User: The target is a DUF4367 domain-containing protein from Micromonospora, and I have a 65-residue minibinder designed against it.

Target sequence: MPSPLPSQRPASLDEAQRHVRFPIRVPAALGAPEQVLVADPDGTGTYRVATLLYRGGALRLDAFDGRLDPVFHKQIGGPGVEWVTVDGDFAVWIGGPHELAYVDRAGVERVETARLAAATLIWEDAGVSYRLEGHLTRDAAVRIAASLG

Starting binder sequence: SDKEEFLRRADELLETDPLAALIYYIYAYYYYGGMSSREALAALNDRLREKGFADFDELLERIRQ

Computed backbone of the complex, before any changes:
Amino acid sequence: MPSPLPSQRPASLDEAQRHVRFPIRVPAALGAPEQVLVADPDGTGTYRVATLLYRGGALRLDAFDGRLDPVFHKQIGGPGVEWVTVDGDFAVWIGGPHELAYVDRAGVERVETARLAAATLIWEDAGVSYRLEGHLTRDAAVRIAASLG
Amino acid sequence: SDKEEFLRRADELLETDPLAALIYYIYAYYYYGGMSSREALAALNDRLREKGFADFDELLERIRQ
């Protein structure tokens, strides 16, 4: 049952770090991840996404090399969306099930149809975009995000 | 420019539709202005203070009302 999202594969934290061009940050509030995934490289051979999994995969932190994609802003005017800050960075909290929007390997904006995303915090720090998804309150998500350093 | 237009729209909306204003400010500073997230928030705070707000937190409180 292949996902329309880019394929991700298991890696050690060290292996993932050798692939991506940004420092993989581990939230101190969660500690060592249970599993690390690396997405297939883009069309130029660049590895742009690392994911940390917790709680049997029910809590995930995606780190994307780059700025927040404008496609994310198509969702920010709807009900259940709140703006917050994470240690001086603006962030968006989406408090319930929502469609997952992303940009595929060809640069095309897509909406994931295989599942709805759970509650999610989205922010950018130092050129890396983050997406923390799971069964979380807003305050817990902000605490986890702030613990990246 | 797109940045100046979005800032103008945001300023106009600030009192009547603060959520829409926020979105226009973010587009102006972050996307069109090319600022980092921290720089964009700092610029927004400065703009809000010029408009008589204390900071971004006061804008968020207005949005929640």
């Amino acid at each position: 049952m292949p996902s329309p999202l880019p394929s991700q594969r298991p890696a050690s934290l060290d292996e993932a770090q050798r692939h991506v061009r940004f420092p993989i940050r581990v939230p101190a509030a969660l500690g060592a991840p249970e599993q690390v995934l690396v997405a297939d490289p883009d069309g130029t051979g660049t590895y742009r996404v690392a994911t940390l999994l917790y709680r049997g995969g029910a809590l995930r932190l995606d780190a994307f090399d780059g700025r927040l994609d404008p496609v994310f802003h198509k969702q920010i005017g709807g009900p259940g969306v709140e703006w917050v800050t994470v240690d001086g960075d603006f962030a968006v909290w989406i408090g319930g099930p929502h469609e997952l929007a992303y940009v595929d390997r060809a640069g095309v904006e897509r909406v994931e149809t295989a599942r709805l995303a759970a509650a999610t915090l989205i922010w950018e720090d130092a050129g890396v975009s983050y997406r923390l998804e799971g069964h979380l309150t807003r305050d817990a998500a902000v605490r986890i995000a702030a613990s990246l350093g | 420019s797109d940045k100046e237009e979005f800032l103008r729209r945001a300023d106009e909306l600030l009192e009547t539709d603060p959520l829409a204003a926020l979105i226009y400010y973010i587009y102006a500073y972050y996307y069109y202005g090319g600022m980092s997230s921290r720089e964009a928030l700092a610029a927004l705070n400065d703009r809000l203070r010029e408009k008589g707000f204390a900071d971004f937190d006061e804008l968020l409180e207005r949005i929640r009302q």

What does the site look like?

Advisor: All structures and binding effects here are computer predictions, not measurements. The target offers hydrophobic surface at Ile76, Trp83 and Phe90, acidic side chains at Asp89, Glu124 and Asp125, and a loop carrying Arg67 and Leu68 that leads toward His73. The binder meets this site mainly with its second, third and fourth helices.

User: The starting design is the current lead. Is a Ser37→His variant worse at binding?

Advisor: Yes, it is predicted to be far worse. Ser37, in binder helix 3, hydrogen-bonds to target Asp89 and the backbone of Phe90, while its own backbone bonds to Glu124. With histidine, the binder has no reliable placement. The ring is probably too bulky for this close polar fit, and serine stays.

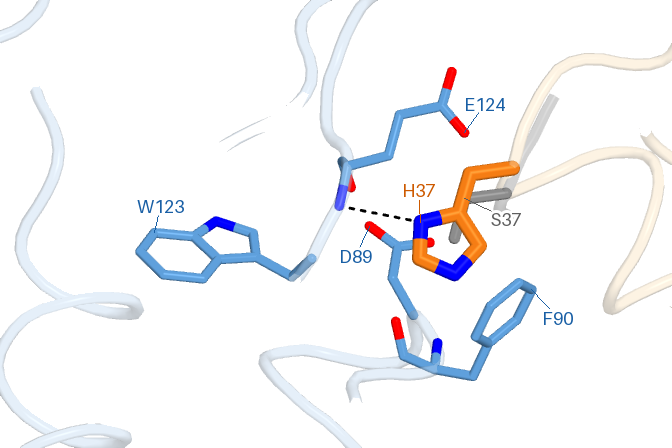
Ser37→His near target Asp89, Phe90, Trp123 and Glu124, with the old side chain gray, the new one orange and target residues blue. The close-ups each come from a single predicted structure, whose polar contacts are dashed; some don't hold up in repeat predictions, and the text doesn't count them.

User: Would Leu22→Tyr be an affinity-maturing mutation?

Advisor: No, it sharply erodes predicted affinity. Leu22, in binder helix 2, rests against target Trp83, and the tyrosine variant yields no trustworthy complex. A larger, hydroxyl-bearing ring may fit poorly where leucine makes a simple hydrophobic contact.

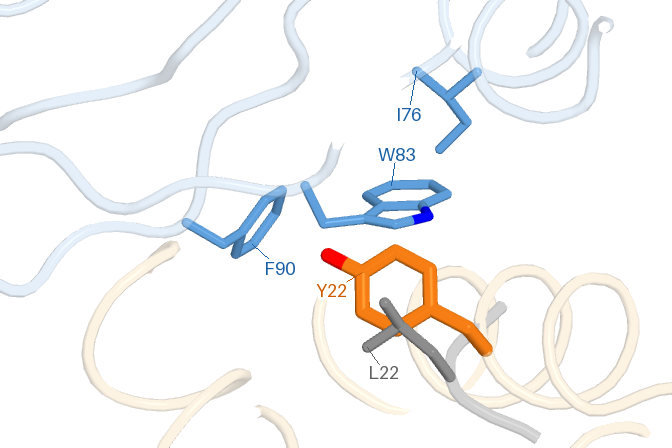
Leu22→Tyr with target Ile76, Trp83 and Phe90.

User: Compare Leu22→Met/Ser37→Ala with the current lead: which binds more tightly?

Advisor: The current lead, by a wide predicted margin. Met22 still meets target Trp83. Ala37 keeps the backbone bond to target Glu124, but without a hydroxyl it loses the hydrogen bonds to Asp89 and Phe90. Binder Tyr31 also loses its bond to target His73. The missing hydroxyl is a plausible cause, though this step cannot separate the mutations.

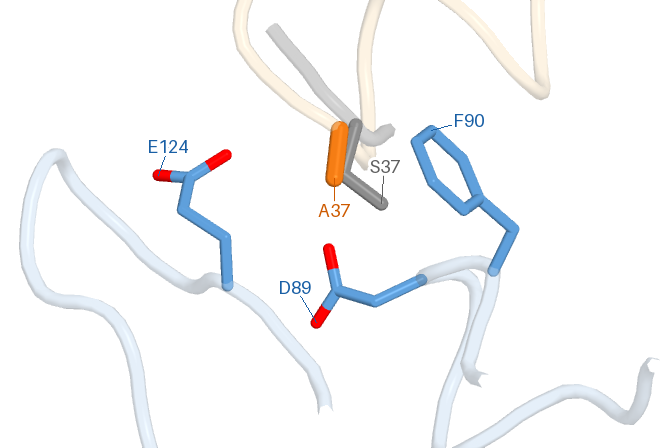
Ser37→Ala with target Asp89, Phe90 and Glu124.

User: Is Gly34→Met worse at binding than the current lead?

Advisor: No, they are predicted to be comparable. This binder loop position only grazes target Arg67 with either residue. The added side chain seems to find nothing to grip, and it is not carried forward.

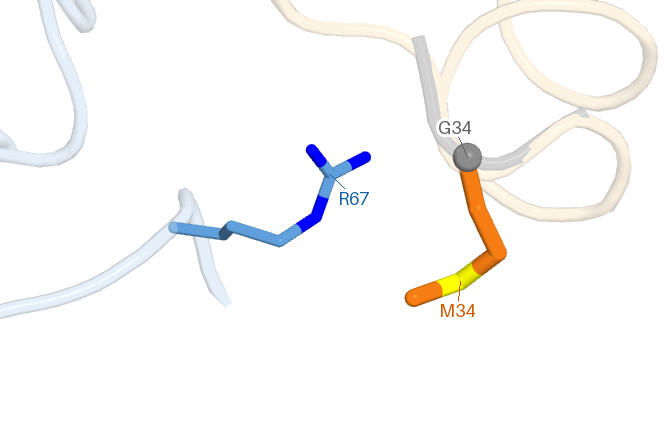
Gly34→Met beside target Arg67.

User: Would Tyr27→Trp/Tyr31→Phe count as affinity-maturing?

Advisor: Yes, predicted affinity improves, and this becomes the current lead. Both positions lie in binder helix 2. Tyr27 only brushes target Pro70 and His73, whereas the larger tryptophan settles against His73. Phe31 gives up tyrosine's hydrogen bonds to target His73 and the Leu68 backbone, and lies against Phe72 and His73. Aromatic packing may be worth more here than those bonds, but the gain belongs to the pair.

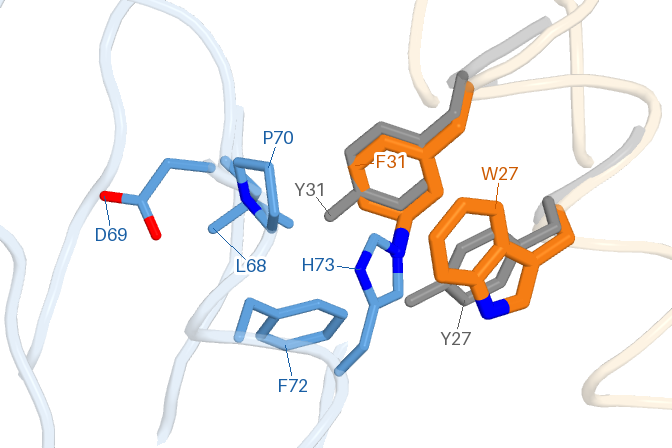
Tyr27→Trp/Tyr31→Phe with target Leu68, Asp69, Pro70, Phe72 and His73.

User: Which binds more tightly, that new lead or its Arg38→Lys variant?

Advisor: The variant is predicted to, so it takes over as the current lead. In binder helix 3, Arg38 forms salt bridges with target Asp89 and Asp125. Lysine keeps these, while the hydrogen bond to the target's Asp87 backbone and a backbone bond to Asp89 disappear. Positive charge suits this acidic patch, but the contacts do not explain why lysine does better.

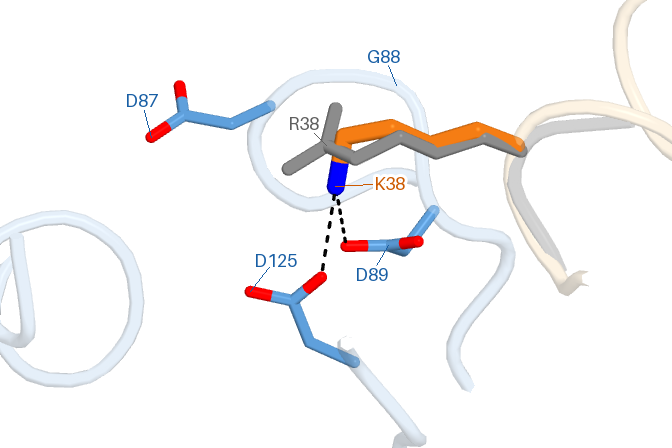
Arg38→Lys with target Asp87, Gly88, Asp89 and Asp125.

User: Does Tyr30→Asp/Ala40→Leu bind worse than the current lead?

Advisor: Yes, far worse in the prediction. Tyr30, in binder helix 2, nestles among target Arg67, Leu68, Phe90 and Glu124, hydrogen-bonding to Glu124 and the Leu68 backbone. Ala40, in helix 3, hardly reaches target Phe90. The variant has no dependable bound arrangement. Removing the ring and putting an acid near Glu124 could explain that, although Leu40 may contribute.

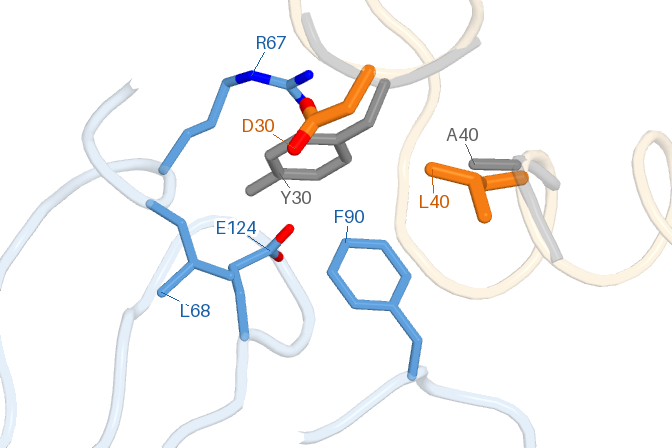
Tyr30→Asp/Ala40→Leu laid onto the earlier design's pose, with target Arg67, Leu68, Phe90 and Glu124.

User: Would Asp57→Glu mature affinity?

Advisor: No, computed affinity stays about flat. This position in binder helix 4 makes no lasting contact with the target before or after, so lengthening the acid has little apparent use. The current lead stands.

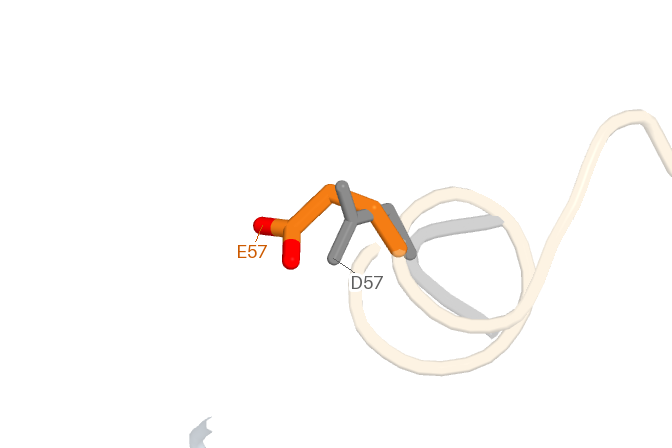
Asp57→Glu, with no target residue close enough to draw.

User: Between Asp46→Ala and the current lead, which binds more tightly?

Advisor: Neither; the predictions look equivalent. Position 46, in binder helix 3, does not steadily engage the target with either residue. Elsewhere, binder Ile23 gains contact with target Ile76 and binder Trp27 loses contact with target Pro70, with no clear net effect. Asp46 stays.

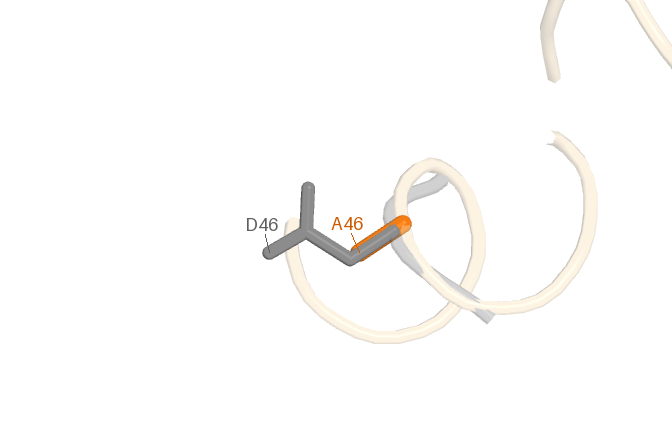
Asp46→Ala, with no target residue near enough to show.

User: Is Ile23→Leu/Lys38→Arg/Arg64→Lys a weaker binder than the current lead?

Advisor: Yes, it is predicted to be weaker. In binder helix 2, Ile23 only skims target Trp83, while leucine reaches Ile76, Gly77 and Trp83. Arg38 recovers its earlier hydrogen bonds, and Lys64, in helix 4, still puts a positive charge near target Arg138. Binder Phe31 loses contact with target Leu68. Undoing the helpful Arg38→Lys mutation probably accounts for some of the decline, but it is not isolated here. Extra contacts do not guarantee a better design.

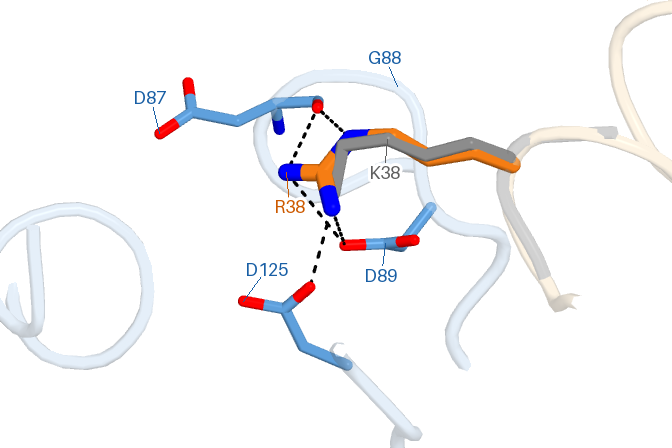
Lys38→Arg with target Asp87, Gly88, Asp89 and Asp125.

User: Would Tyr30→Glu/Phe56→Leu be an affinity-maturing step?

Advisor: No, modelled affinity falls steeply. In the current lead, Tyr30 bridges the target's Leu68 loop and Glu124, and Phe56, in helix 4, leans on target Thr85. The variant cannot be placed with confidence. An acid near target Glu124 is again suspect, though the smaller residue at 56 may share the blame.

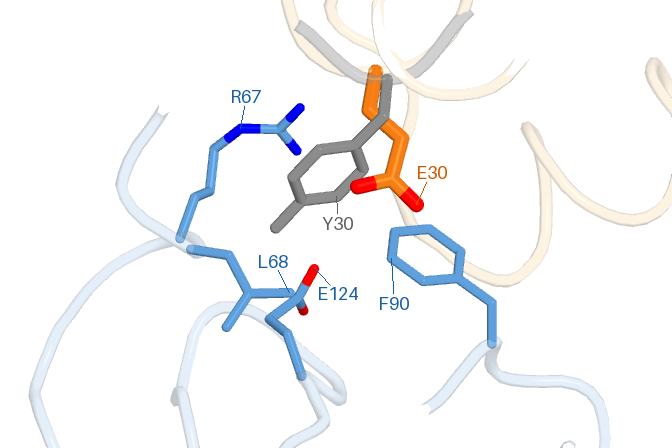
Tyr30→Glu laid onto the earlier design's pose, with target Arg67, Leu68, Phe90 and Glu124.

User: Compare Tyr30→Val/Phe31→Ile/Leu60→Phe with the current lead: which holds the target more tightly?

Advisor: The current lead is expected to, by a long way. Alongside Tyr30, its Phe31 covers target Leu68, Asp69, Pro70 and His73, and its Leu60, in helix 4, touches target Trp83. No convincing complex emerges for the variant. Valine and isoleucine lack the reach and flat faces of the rings they replace, and Phe60 might crowd Trp83, but these effects cannot be told apart.

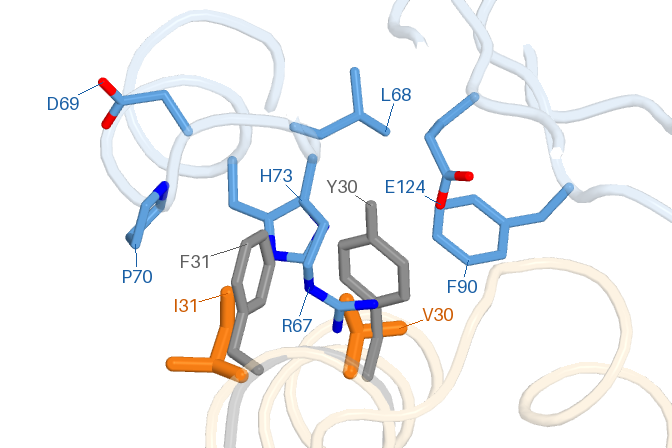
Tyr30→Val/Phe31→Ile laid onto the earlier design's pose, with target Arg67, Leu68, Asp69, Pro70, His73, Phe90 and Glu124.

User: Is Tyr30→Leu/Phe31→Met/Leu41→Arg worse at binding?

Advisor: Yes, it is computed to be much worse. It removes the same aromatic rings and puts a long, charged side chain in binder helix 3, where Leu41 sits against target Gly88. The variant's placement is too uncertain to read new contacts from, and any of these mutations could be responsible.

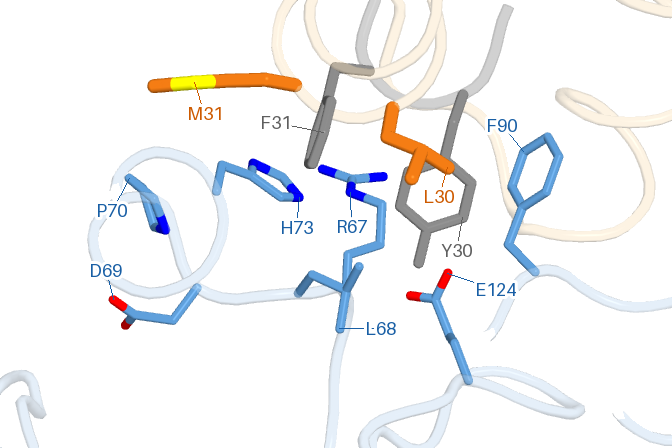
Tyr30→Leu/Phe31→Met with target Arg67, Leu68, Asp69, Pro70, His73, Phe90 and Glu124.

User: Does Lys38→His mature affinity?

Advisor: No, it erodes predicted affinity. Histidine touches target Gly88 and hydrogen-bonds to its backbone, and gains a backbone bond to Asp89, but lysine's salt bridges to Asp89 and Asp125 vanish. Binder Leu41 picks up target Asp89, while binder Phe31 loses target Leu68. Histidine is shorter and mostly neutral, which suggests the new bonds cannot replace charge pairing. Lysine stays.

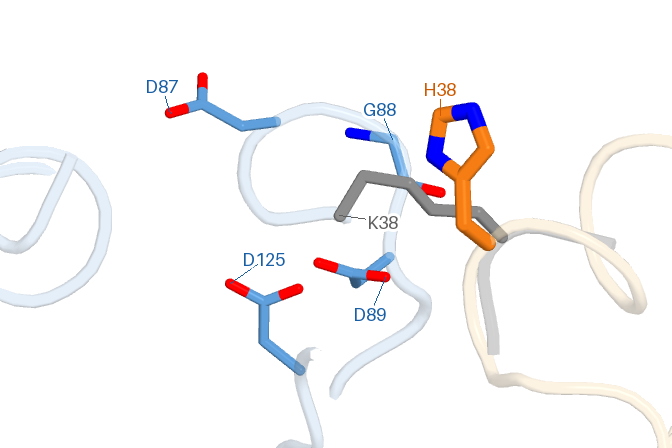
Lys38→His with target Asp87, Gly88, Asp89 and Asp125.

User: Which is the tighter binder, Gly33→Ala/Leu41→Val/Asn45→Ser or the current lead?

Advisor: The variant is predicted to be tighter, and it becomes the current lead. Where Leu41 meets target Gly88, valine meets Phe90. Binder positions 33 and 45, in helices 2 and 3, have no persistent target contact before or after. Elsewhere, binder Phe56 gains target Phe90, binder Ile23 gains target Ile76, and the Lys38 backbone bonds to target Asp89, although binder Trp27 loses target Pro70. Valine may allow closer packing around Phe90, and alanine may steady its helix, but no mutation can be credited alone.

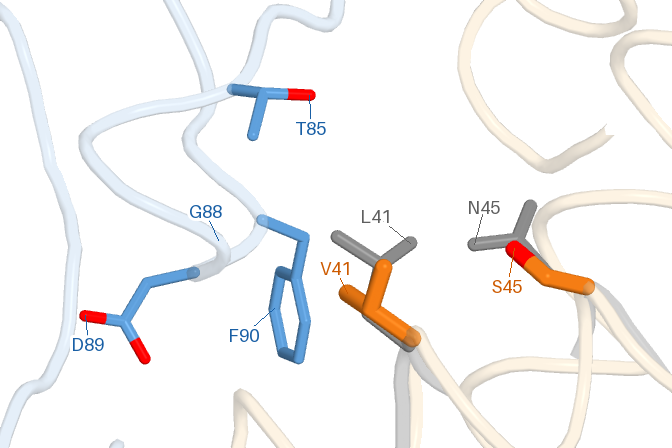
Leu41→Val/Asn45→Ser with target Thr85, Gly88, Asp89 and Phe90.

User: Is Ala20→Glu/Lys38→Asp/Leu59→Phe worse at binding than this new lead?

Advisor: Yes, predicted binding is worse. Asp38 keeps the backbone bond to target Asp89 but trades the salt bridges for a negative charge beside that same acid. Binder Phe56 also loses target Phe90. Binder positions 20 and 59, in helices 2 and 4, make no stable target contact in either design. Charge reversal is the likeliest cause, though indirect effects from the others remain possible.

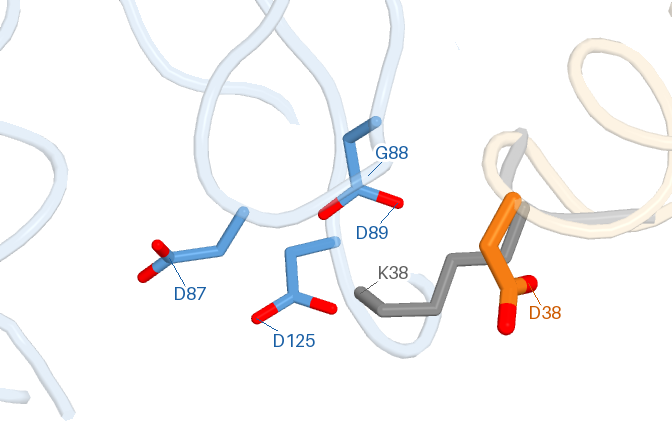
Lys38→Asp with target Asp87, Gly88, Asp89 and Asp125.

User: Would Leu22→Arg/Leu60→Lys be considered affinity-maturing?

Advisor: No, expected affinity drops greatly. Both binder leucines lie against target Trp83, and Leu60 also reaches Val84. With the charged replacements, no reliable binding mode appears. Burying charges against this hydrophobic surface is probably costly, although the share of each mutation is unknown.

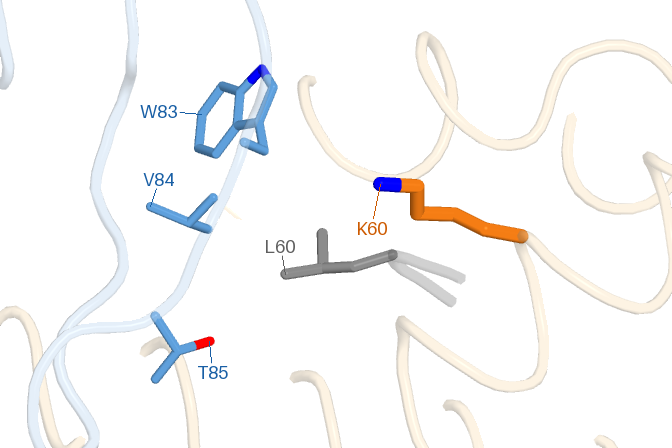
Leu60→Lys laid onto the earlier design's pose, with target Trp83, Val84 and Thr85.

User: Compare Tyr30→Leu alone with the current lead: which binds more tightly?

Advisor: The current lead, and the predicted gap is large. Leucine has neither tyrosine's ring to fit among target Arg67, Leu68 and Phe90 nor its hydroxyl to bond with Glu124 and the Leu68 backbone, and the variant finds no well-defined position on the target. This step isolates position 30 and suggests that hydrophobicity alone is insufficient there, without showing whether ring or hydroxyl matters more.

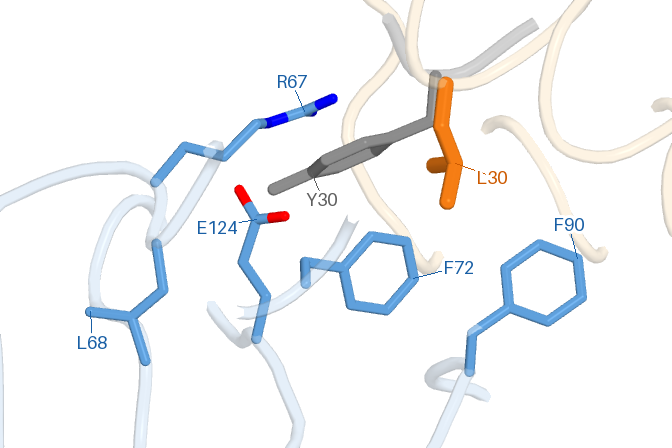
Tyr30→Leu with target Arg67, Leu68, Phe72, Phe90 and Glu124.

User: Which design comes out best overall?

Advisor: The one carrying Tyr27→Trp/Tyr31→Phe/Gly33→Ala/Arg38→Lys/Leu41→Val/Asn45→Ser. It is predicted to bind far better than the starting design, with a confidently modelled interface.

Final binder sequence: SDKEEFLRRADELLETDPLAALIYYIWAYYFYAGMSSKEAVAALSDRLREKGFADFDELLERIRQ

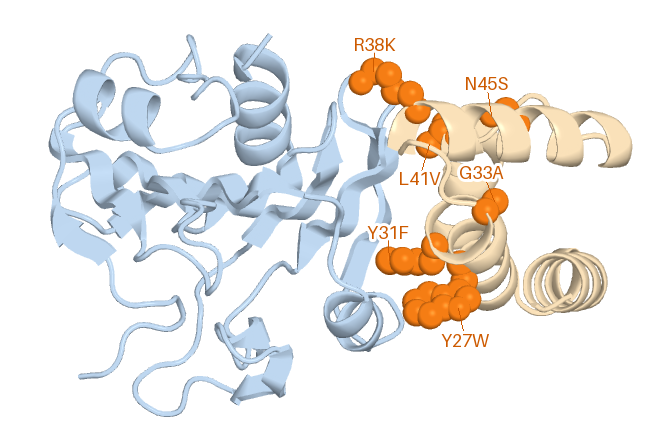
The whole final complex, with the target pale blue, the binder pale orange and side chains that differ from the start as orange spheres.

User: So what does this target want from a binder?

Advisor: The predictions favor tyrosine at binder position 30, linking the target's Leu68 loop to Glu124, and a small, hydrogen-bonding serine at 37 against target Asp89 and Phe90. At 38 they favor a positive charge facing target Asp89 and Asp125, with lysine ahead of arginine.

Around these, they favor hydrophobic packing: binder Leu22, Ile26 and Leu60 on target Trp83, binder Ile23 on target Ile76, and binder Ile26, Val41 and Phe56 on target Phe90. Val41 is supported only together with Ala33 and Ser45. Likewise, Trp27 against target His73 is supported only together with Phe31, which has no steady contact in the final complex.

The mutations tried at binder positions 34, 46 and 57 make little difference. The predictions argue against replacing Tyr30 or Ser37, putting tyrosine at 22 or histidine at 38, and, on the evidence of combined mutations, placing an acid at 38 or charges against target Trp83.